The target is a bacterial protein of the MoaD/ThiS family, whose members are small sulfur carriers. Its binding site is a largely hydrophobic patch of β-strands, bordered by polar and charged residues and the C-terminal tail.

Target sequence: MQVLVHIPGSLRQYCGGARLVHVECDDASTLACVFERLHADHPGVVERALDEQGKIRQHVNVFVDGESIRAGPKRGLETPLGAGAEVWILPAVSGGCR

Starting minibinder, 90 residues: SLPNLSPDQKAILYHIEEIIDSLKDGDVKMMEYGAIALSFAVQEMIEKGPRKKVYEEAAKKIEDLKKAIKKGDAKEIQKILDELYKLISQ

Predicted starting complex, target first:
């Protein structure tokens, strides 16, 4: 299935200025697959969304199809994806820049 | 220029700046989700305790911000963001 990832203005420099990134995942995939695919092509985005342990950073918010992953069950990267899923990544400032 | 701000204040202000950028881009969904993310960050500050009344006032303004974004009222959105920025910076 194809997942559409919306990139905020502050992260677009790490994916060539793109506002939208298309990611291909298997039908039984979770949010973890999205970050794996993004890491392969756009590591700068992932480094600002996930910590060194591969967990979503404290002040980063991820939305799947209009639902914050913080608002429901706290599944984090194990959040399941539906067909045609859309993901928004909203970072906070993480050190070293500005 | 800004005074010496705590890391917590800076984190909140960067959320506000991201929403301002989304307003400039006309990206309504990014603004909506940015306001929700900002609300979560402010609730964490309320739970920490320091400056609780400031963050409680900010939480009320964020609810107004969400409504303004839903209406698409760009002037009201900008006004509330400016008020939040000043409130958090004090």
């Amino acid at each position: 299935m194809q997942v559409l990832v919306h990139i905020p203005g502050s992260l677009r420099q790490y994916c060539g200025g793109a506002r939208l990134v298309h990611v291909e995942c298997d039908d039984a995939s979770t949010l973890a697959c999205v970050f794996e695919r993004l890491h392969a092509d756009h590591p700068g985005v992932v480094e600002r969304a996930l910590d060194e342990q591969g967990k979503i950073r404290q002040h980063v918010n991820v939305f799947v199809d209009g639902e914050s992953i913080r608002a429901g069950p706290k599944r984090g990267l194990e959040t399941p994806l539906g067909a045609g899923a859309e993901v928004w990544i909203l970072p906070a400032v993480s050190g070293g820049c500005r | 220029s800004l005074p010496n701000l705590s890391p917590d204040q800076k984190a909140i202000l960067y959320h506000i700046e991201e929403i301002i950028d989304s307003l400039k881009d006309g990206d309504v969904k990014m603004m909506e989700y940015g306001a929700i993310a900002l609300s979560f960050a402010v609730q964490e500050m309320i739970e920490k305790g320091p400056r609780k009344k400031v963050y409680e006032e900010a939480a009320k303004k964020i609810e107004d911000l969400k409504k303004a974004i839903k209406k698409g009222d760009a002037k009201e959105i900008q006004k509330i963001l400016d008020e939040l920025y000043k409130l958090i910076s004090q």

Every structure and binding outcome here is computed; nothing was measured.

The binder's helix 2 covers the patch. Its Lys29, Met30, Tyr33, Ile36 and Ala37 lie against a surface formed by target His6, Pro8, Asn61, Phe63, Gly66, Trp88 and Leu90, while its Phe40 and Glu44 meet target Arg70. On helix 1, binder Tyr14 and His15 touch the tail, and Glu18 hydrogen-bonds to target Ser10. Binder Asp25 and Asp27 form salt bridges with target Arg12 and Arg19, respectively.

All mutations are in the binder, and each mutant is built from the current lead, the best design so far.

## Mutant 1: helix 2

Lys29→Tyr, Met30→Gly and Tyr33→Val, placed in the starting design, shift predicted binding very unfavorably. All three original residues touch target Trp88, and the latter two also reach target Leu90. The mutant cannot be placed reliably on the target. Lost hydrophobic bulk is a plausible cause, though no single mutation can be blamed.

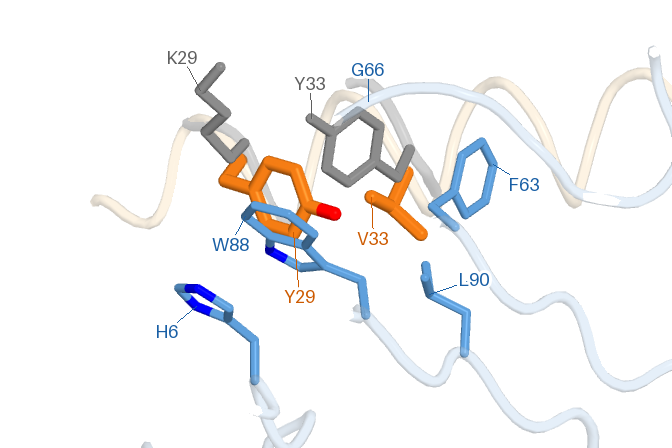
Tyr33→Val and Lys29→Tyr laid onto the earlier pose near target Phe63, Trp88 and Leu90, with old side chains gray, new ones orange and target residues blue. Dashes in these pictures mark polar contacts in a single prediction; the discussion ignores those that don't recur across predictions.

## Mutant 2: helix 2

Lys29→Met, Ala37→Ser and Phe40→Ser leave the design a weaker predicted binder. The original residues rest on target Trp88, Asn61 and Arg70, respectively. No dependable pose emerges, but the two serines probably make the helix face too polar to pack well.

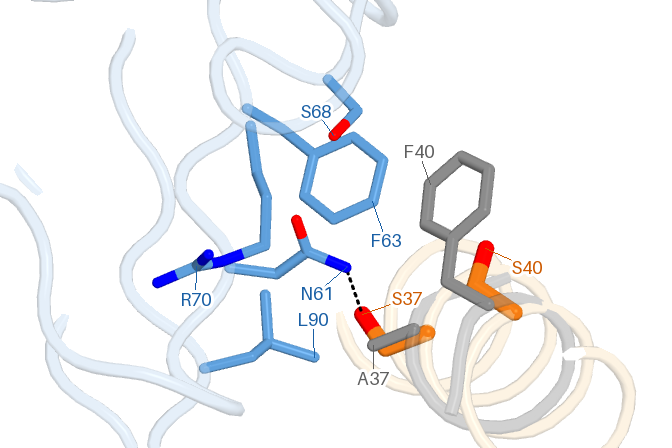
Ala37→Ser and Phe40→Ser beside target Asn61, Phe63, Ser68 and Arg70.

## Mutant 3: helices 1 and 2

With Tyr14→Arg, Tyr33→Asp and Phe40→Ser introduced, computed affinity falls sharply. Aromatic rings that met target Val93, the central patch and target Arg70 disappear together, and the new pose is uncertain. Burying a charged aspartate against hydrophobic residues is usually costly and may contribute.

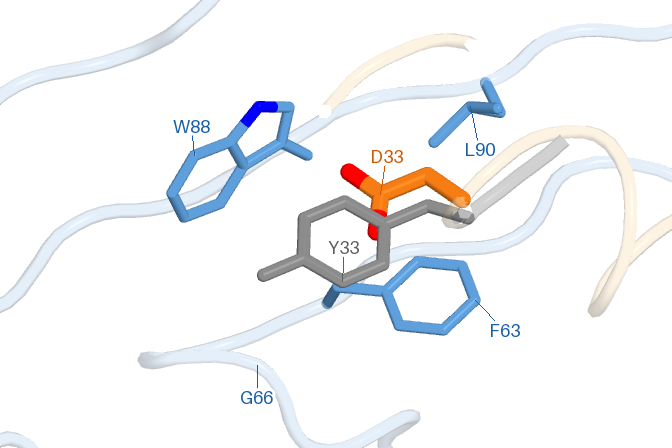
Tyr33→Asp laid onto the earlier pose, with target Phe63, Gly66, Trp88 and Leu90.

## Mutant 4: helix 2 and a loop

For Met30→Tyr, Ile36→Glu and Pro50→Ala, the prediction is essentially no difference. Binder Tyr30 keeps methionine's partners and adds hydrogen bonds to the backbone of target His6 and Ile89. Binder Glu36 still touches target Phe63, and position 50 has no lasting contact either way. Gains and costs may cancel, and the starting design stays the current lead.

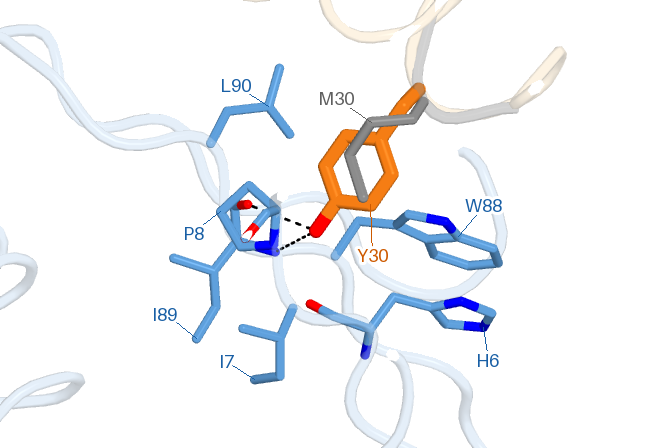
Met30→Tyr among target His6, Pro8, Trp88, Ile89 and Leu90.

## Mutant 5: position 14

The Tyr14→Glu mutant is expected to bind about as well as the current lead. Packing against target Val93 gives way to a hydrogen bond with its backbone and contact with target Ala92, while binder Ala11 gains target His59. The tail seems able to accept a polar partner here, but the mutation is not kept.

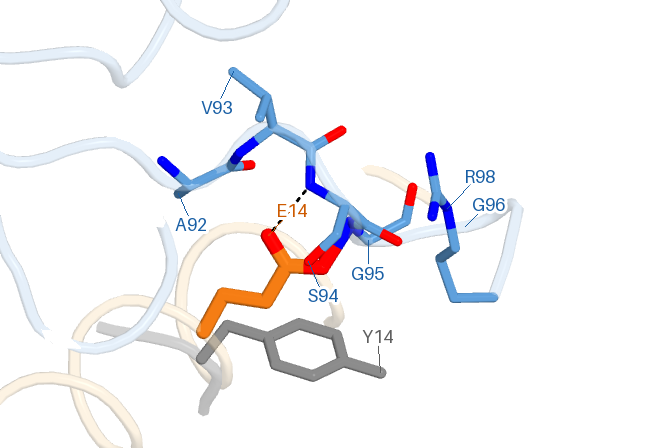
Tyr14→Glu beside target Ala92, Val93, Ser94 and Arg98.

## Mutant 6: position 33

Tyr33→Thr, placed in the current lead, shifts predicted binding unfavorably. Tyrosine spans target Phe63, Gly66, Trp88 and Leu90, whereas the mutant has no trustworthy pose. Threonine is short, polar and branched at its β-carbon, so it probably covers the patch poorly and suits the helix less.

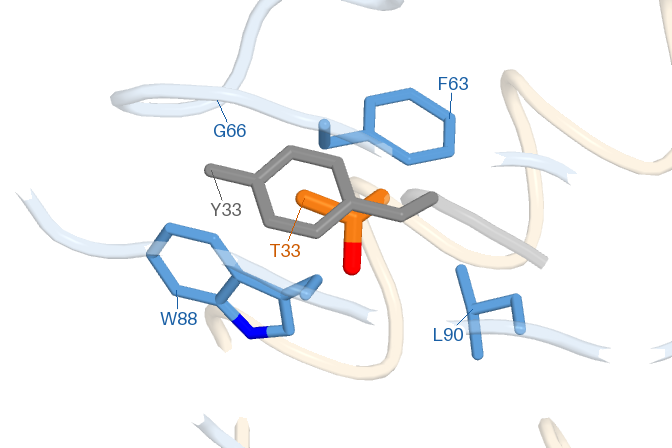
Tyr33→Thr facing target Phe63, Gly66, Trp88 and Leu90.

## Mutant 7: position 33

Tyr33→Leu leaves the design a stronger predicted binder. Leucine retains target Phe63, Gly66 and Trp88 but gives up target Leu90. Fit apparently matters more than reach: leucine favors helices, extends further than threonine and has no hydroxyl to bury. This mutant becomes the current lead.

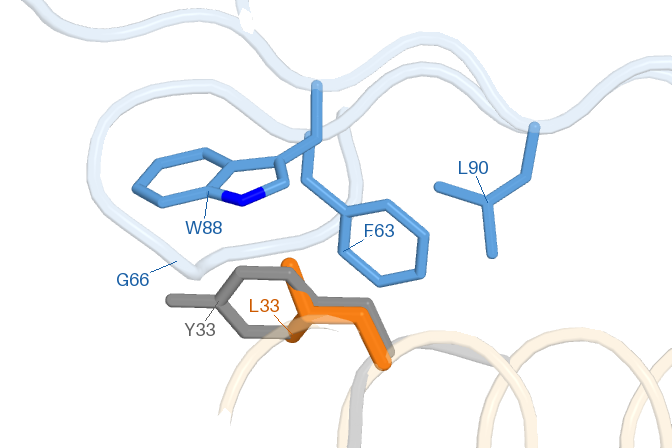
Tyr33→Leu facing target Phe63, Gly66, Trp88 and Leu90.

## Mutant 8: position 37

With Ala37→Ile introduced, modelled affinity falls. Isoleucine keeps alanine's contacts with target Asn61 and Phe63 and adds target Leu90, but the binder shifts. Its Pro7 and Ala11 gain the tail, while its Leu33, Ile36 and Phe40 lose target Gly66, Phe63 and Ser68, respectively. The extra bulk seems to wedge helix 2 out of place.

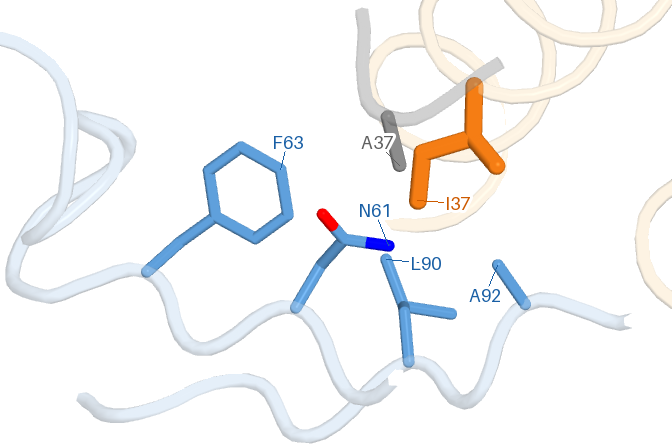
Ala37→Ile near target Asn61, Phe63, Leu90 and Ala92.

## Mutant 9: helices 1 and 2

For Asp8→Pro, Ala11→Ser and Met30→Ala, the predicted outcome is far worse. Binder Ala30 loses methionine's hold on target His6, Pro8, Trp88 and Leu90, and the salt bridge to target Arg70 disappears. Binder position 11 trades target His59 for a hydrogen bond to the backbone of target Ala92. Position 8 has no stable contact before or after, though proline could disturb helix 1. The lost methionine packing is a likely contributor, but it is not tested alone.

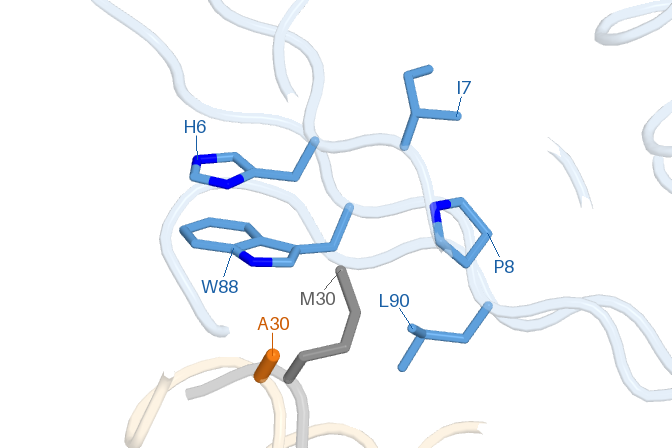
Met30→Ala with target His6, Pro8, Trp88 and Leu90.

## Mutant 10: helices 1 and 2

The mutant carrying Tyr14→Leu, Asp25→Tyr and Lys29→Ile is expected to bind less avidly than the current lead. Position 14 moves from target Val93 to Pro91 and Ala92, and position 29 stays on target Trp88. Binder Tyr25 leans on target Arg19 instead of pairing with target Arg12, which binder Asp21 picks up. Binder Met30 and Phe40 lose target Pro8 and Ser68, suggesting that changes at the rim can loosen packing elsewhere.

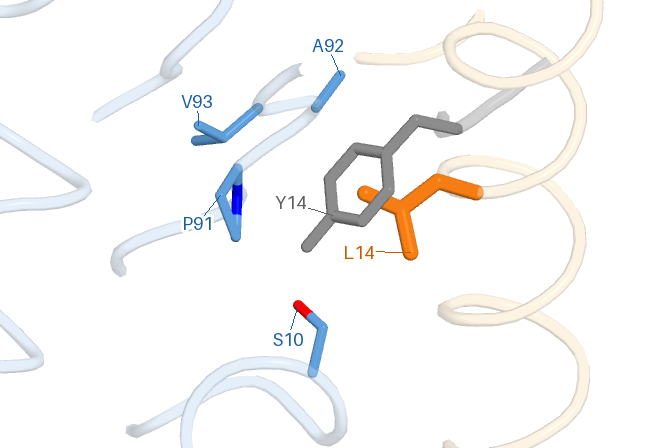
Tyr14→Leu near target Ser10, Pro91, Ala92 and Val93.

## Mutant 11: position 30

Met30→Tyr, placed alone in the current lead, shifts computed binding unfavorably. Tyrosine again keeps methionine's partners and hydrogen-bonds to the backbone of target His6 and Ile89, and binder Asp27 gains a salt bridge to target Arg12. These added contacts do not explain the decline. The neutral result of mutant 4 came with companion mutations and with binder Tyr33, so context may matter.

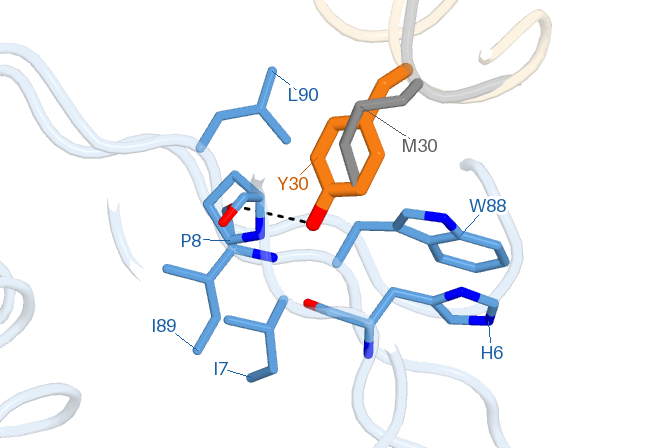
Met30→Tyr beside target His6, Ile7, Pro8, Trp88 and Ile89.

## Mutant 12: helices 1 and 2

Tyr14→Trp, His15→Ser and Ala37→Gly leave a weaker binder in the prediction. Position 14 moves from target Val93 to Ser94, and serine loses the hydrogen bond that binder His15 makes to the backbone of target His59 in the current lead. Glycine only grazes target Asn61 and Phe63, and binder Met30 loses target Pro8. The two shortened side chains may leave gaps.

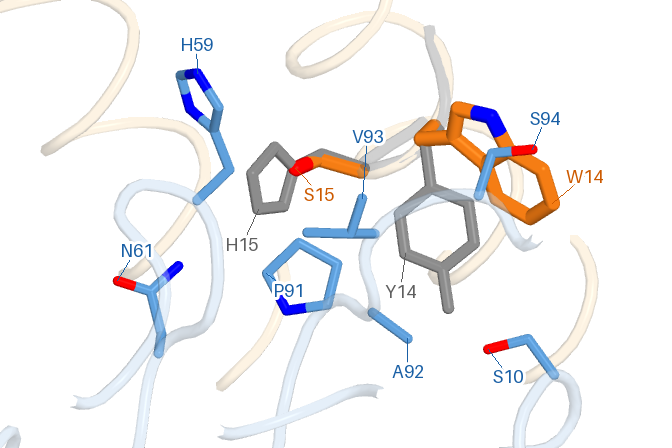
Tyr14→Trp and His15→Ser near target His59, Ala92, Val93 and Ser94.

## Mutant 13: position 40

With Phe40→His introduced, predicted affinity falls. Phenylalanine rests on target Ser68 in the current lead, whereas histidine merely brushes target Asn61, and binder Glu44 loses its salt bridge to target Arg70. The larger, nonpolar ring probably helps seat this end of helix 2.

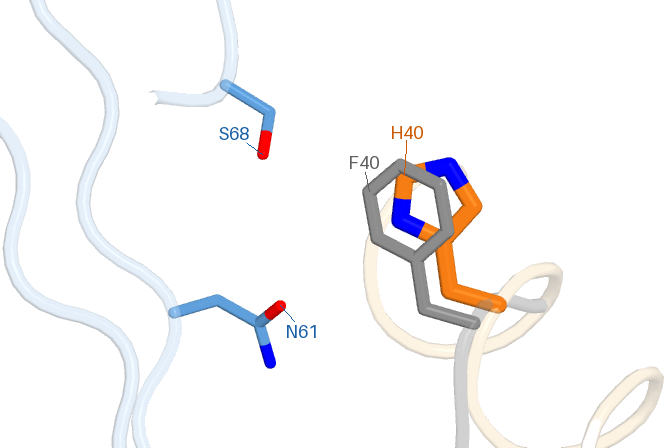
Phe40→His with target Asn61 and Ser68.

## Mutant 14: position 30

For Met30→Trp, the computed verdict is worse. Tryptophan adds target Ile7 and Ile89 to methionine's partners, but binder Glu18 loses its hydrogen bond to target Ser10, binder Asp25 its salt bridge to target Arg12, and binder Leu33 its contact with target Gly66. Accommodating a large, rigid ring appears to cost interactions around it.

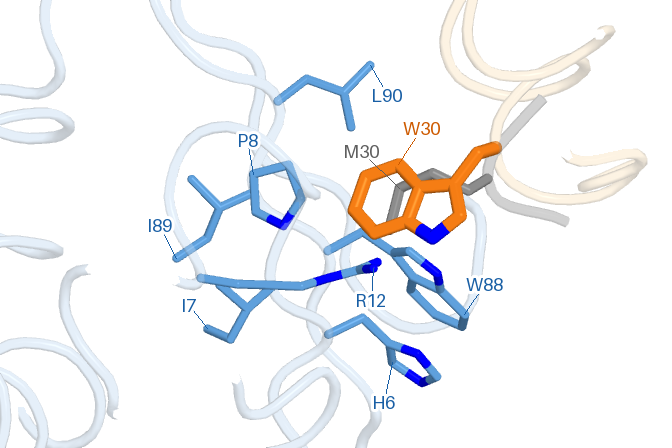
Met30→Trp among target His6, Pro8, Arg12, Trp88 and Leu90.

## Mutant 15: position 37

The Ala37→Phe mutant is expected to bind far less avidly than the current lead. Alanine fits against target Asn61 and Phe63, but with phenylalanine no reliable arrangement is found. Together with the isoleucine result, this suggests there is little room beyond a methyl group.

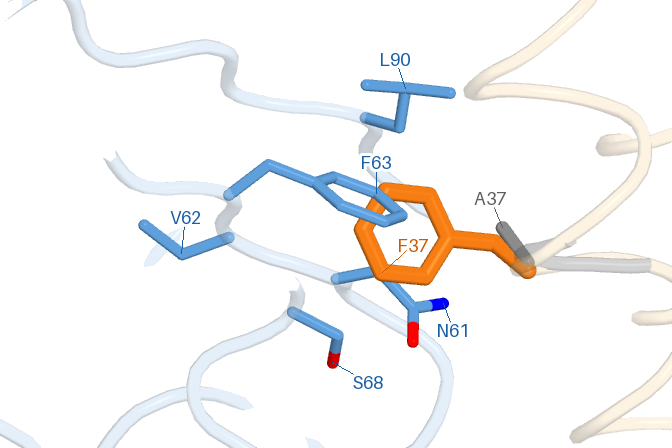
Ala37→Phe laid onto the earlier pose near target Asn61, Phe63, Ser68 and Leu90.

## Mutant 16: loops and helix 4

Pro3→Asn, Arg51→Asn and Lys86→Ala, placed in the current lead, shift predicted binding very favorably. None of these positions holds a lasting target contact before or after, although binder Asp8 now hydrogen-bonds to and lies against target His59.

The contacts do not readily explain so large a gain. Removing two positive charges might suit an arginine-rich site, or replacing proline might let the start of helix 1 settle differently. Their separate effects are unknown, and all three are carried into the new current lead.

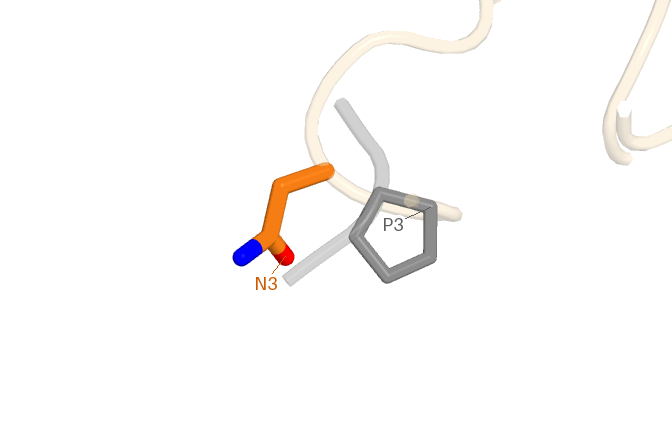
Pro3→Asn, with the old binder laid onto the new pose and no target residue near enough to draw.

## Mutant 17: helices 1 and 2

Tyr14→Lys, Asp25→Ser and Leu33→Tyr leave the design a much weaker predicted binder. In the current lead, binder Tyr14 spans target Ala92, Val93 and Ser94, of which lysine keeps only Val93. Serine forfeits salt bridges to target Arg12 and Arg98, while binder Tyr33 regains target Leu90 but reverses an earlier improvement. Binder Asp8 also loses target His59, and binder Glu18 loses target Pro8. Several costs probably add up, including a less favorable charge.

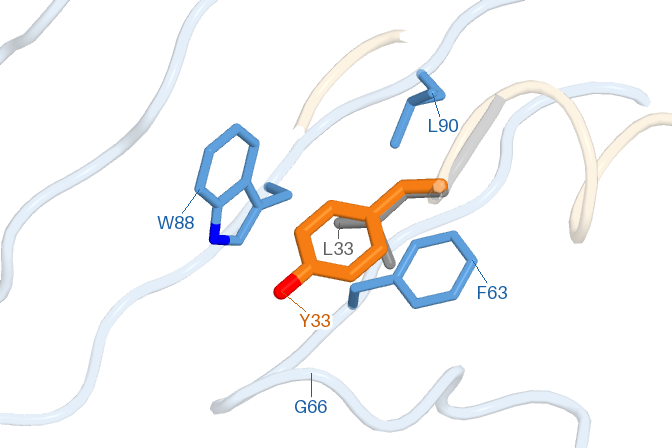
Leu33→Tyr facing target Phe63, Gly66, Trp88 and Leu90.

## Mutant 18: helices 1 and 2

With Tyr14→Lys, His15→Met and Leu33→Asn introduced, modelled affinity falls steeply. The pose is too uncertain to assign contacts. Methionine cannot reproduce histidine's hydrogen bond to the backbone of target His59, asparagine offers a polar amide where leucine met target Phe63 and Trp88, and lysine replaces the ring on the tail. Any of these could contribute.

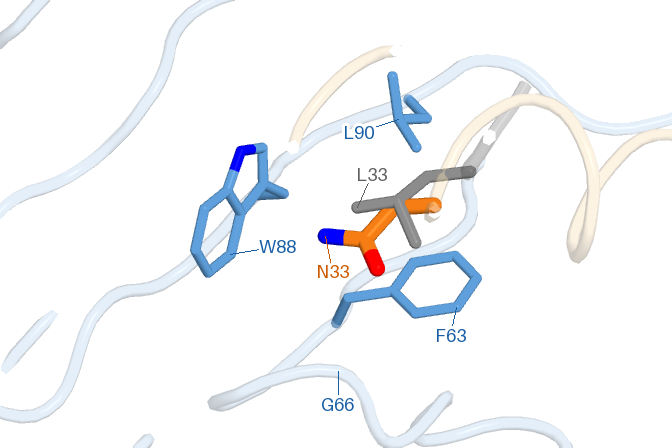
Leu33→Asn facing target Phe63, Gly66, Trp88 and Leu90.

## What the target wants

The best design overall is mutant 16, which carries Pro3→Asn, Tyr33→Leu, Arg51→Asn and Lys86→Ala. It is predicted to bind far better than the starting design, and its interface is modelled with confidence.

Final sequence: SLNNLSPDQKAILYHIEEIIDSLKDGDVKMMELGAIALSFAVQEMIEKGPNKKVYEEAAKKIEDLKKAIKKGDAKEIQKILDELYALISQ

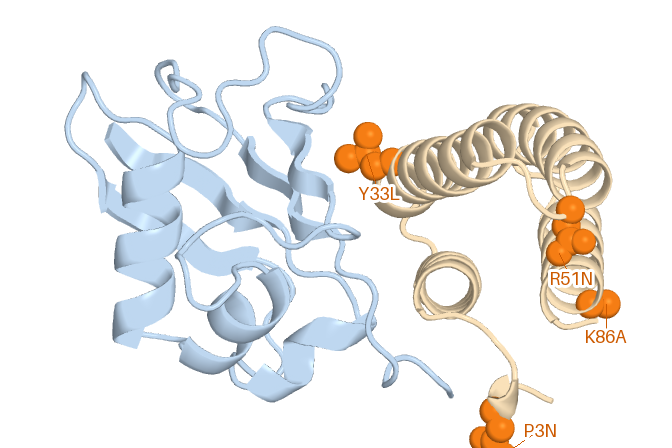
The whole final complex, with the target pale blue, the binder pale orange and side chains that differ from the start as orange spheres.

The predictions favor a closely fitted hydrophobic face on binder helix 2. That means flexible methionine at position 30 against target His6, Pro8, Trp88 and Leu90; leucine at 33 over target Phe63 and Trp88; small alanine at 37 by target Asn61; and phenylalanine at 40 by target Ser68 and Arg70.

Around that face, the favored design pairs acids with arginines: binder Asp25 with target Arg12 and Arg98, binder Asp27 with target Arg19, and binder Glu44 with target Arg70. Binder Asp8 and His15 hydrogen-bond to target His59, and binder Glu18 to target Gly9 and Ser10, though none of these polar residues is tested alone. At the tail, binder position 14 carries tyrosine, with glutamate about as good in the starting design. The three mutations outside the interface are favored as a group.

The predictions argue against aromatic rings at position 30, bulk at 37, and small or polar replacements at 33 and 40. Less directly, because the evidence comes from combined mutations, they also disfavor shrinking position 30 or removing the acid at 25. A side chain that touches more of this target can still lower predicted affinity, so judge it also by what happens to its neighbors.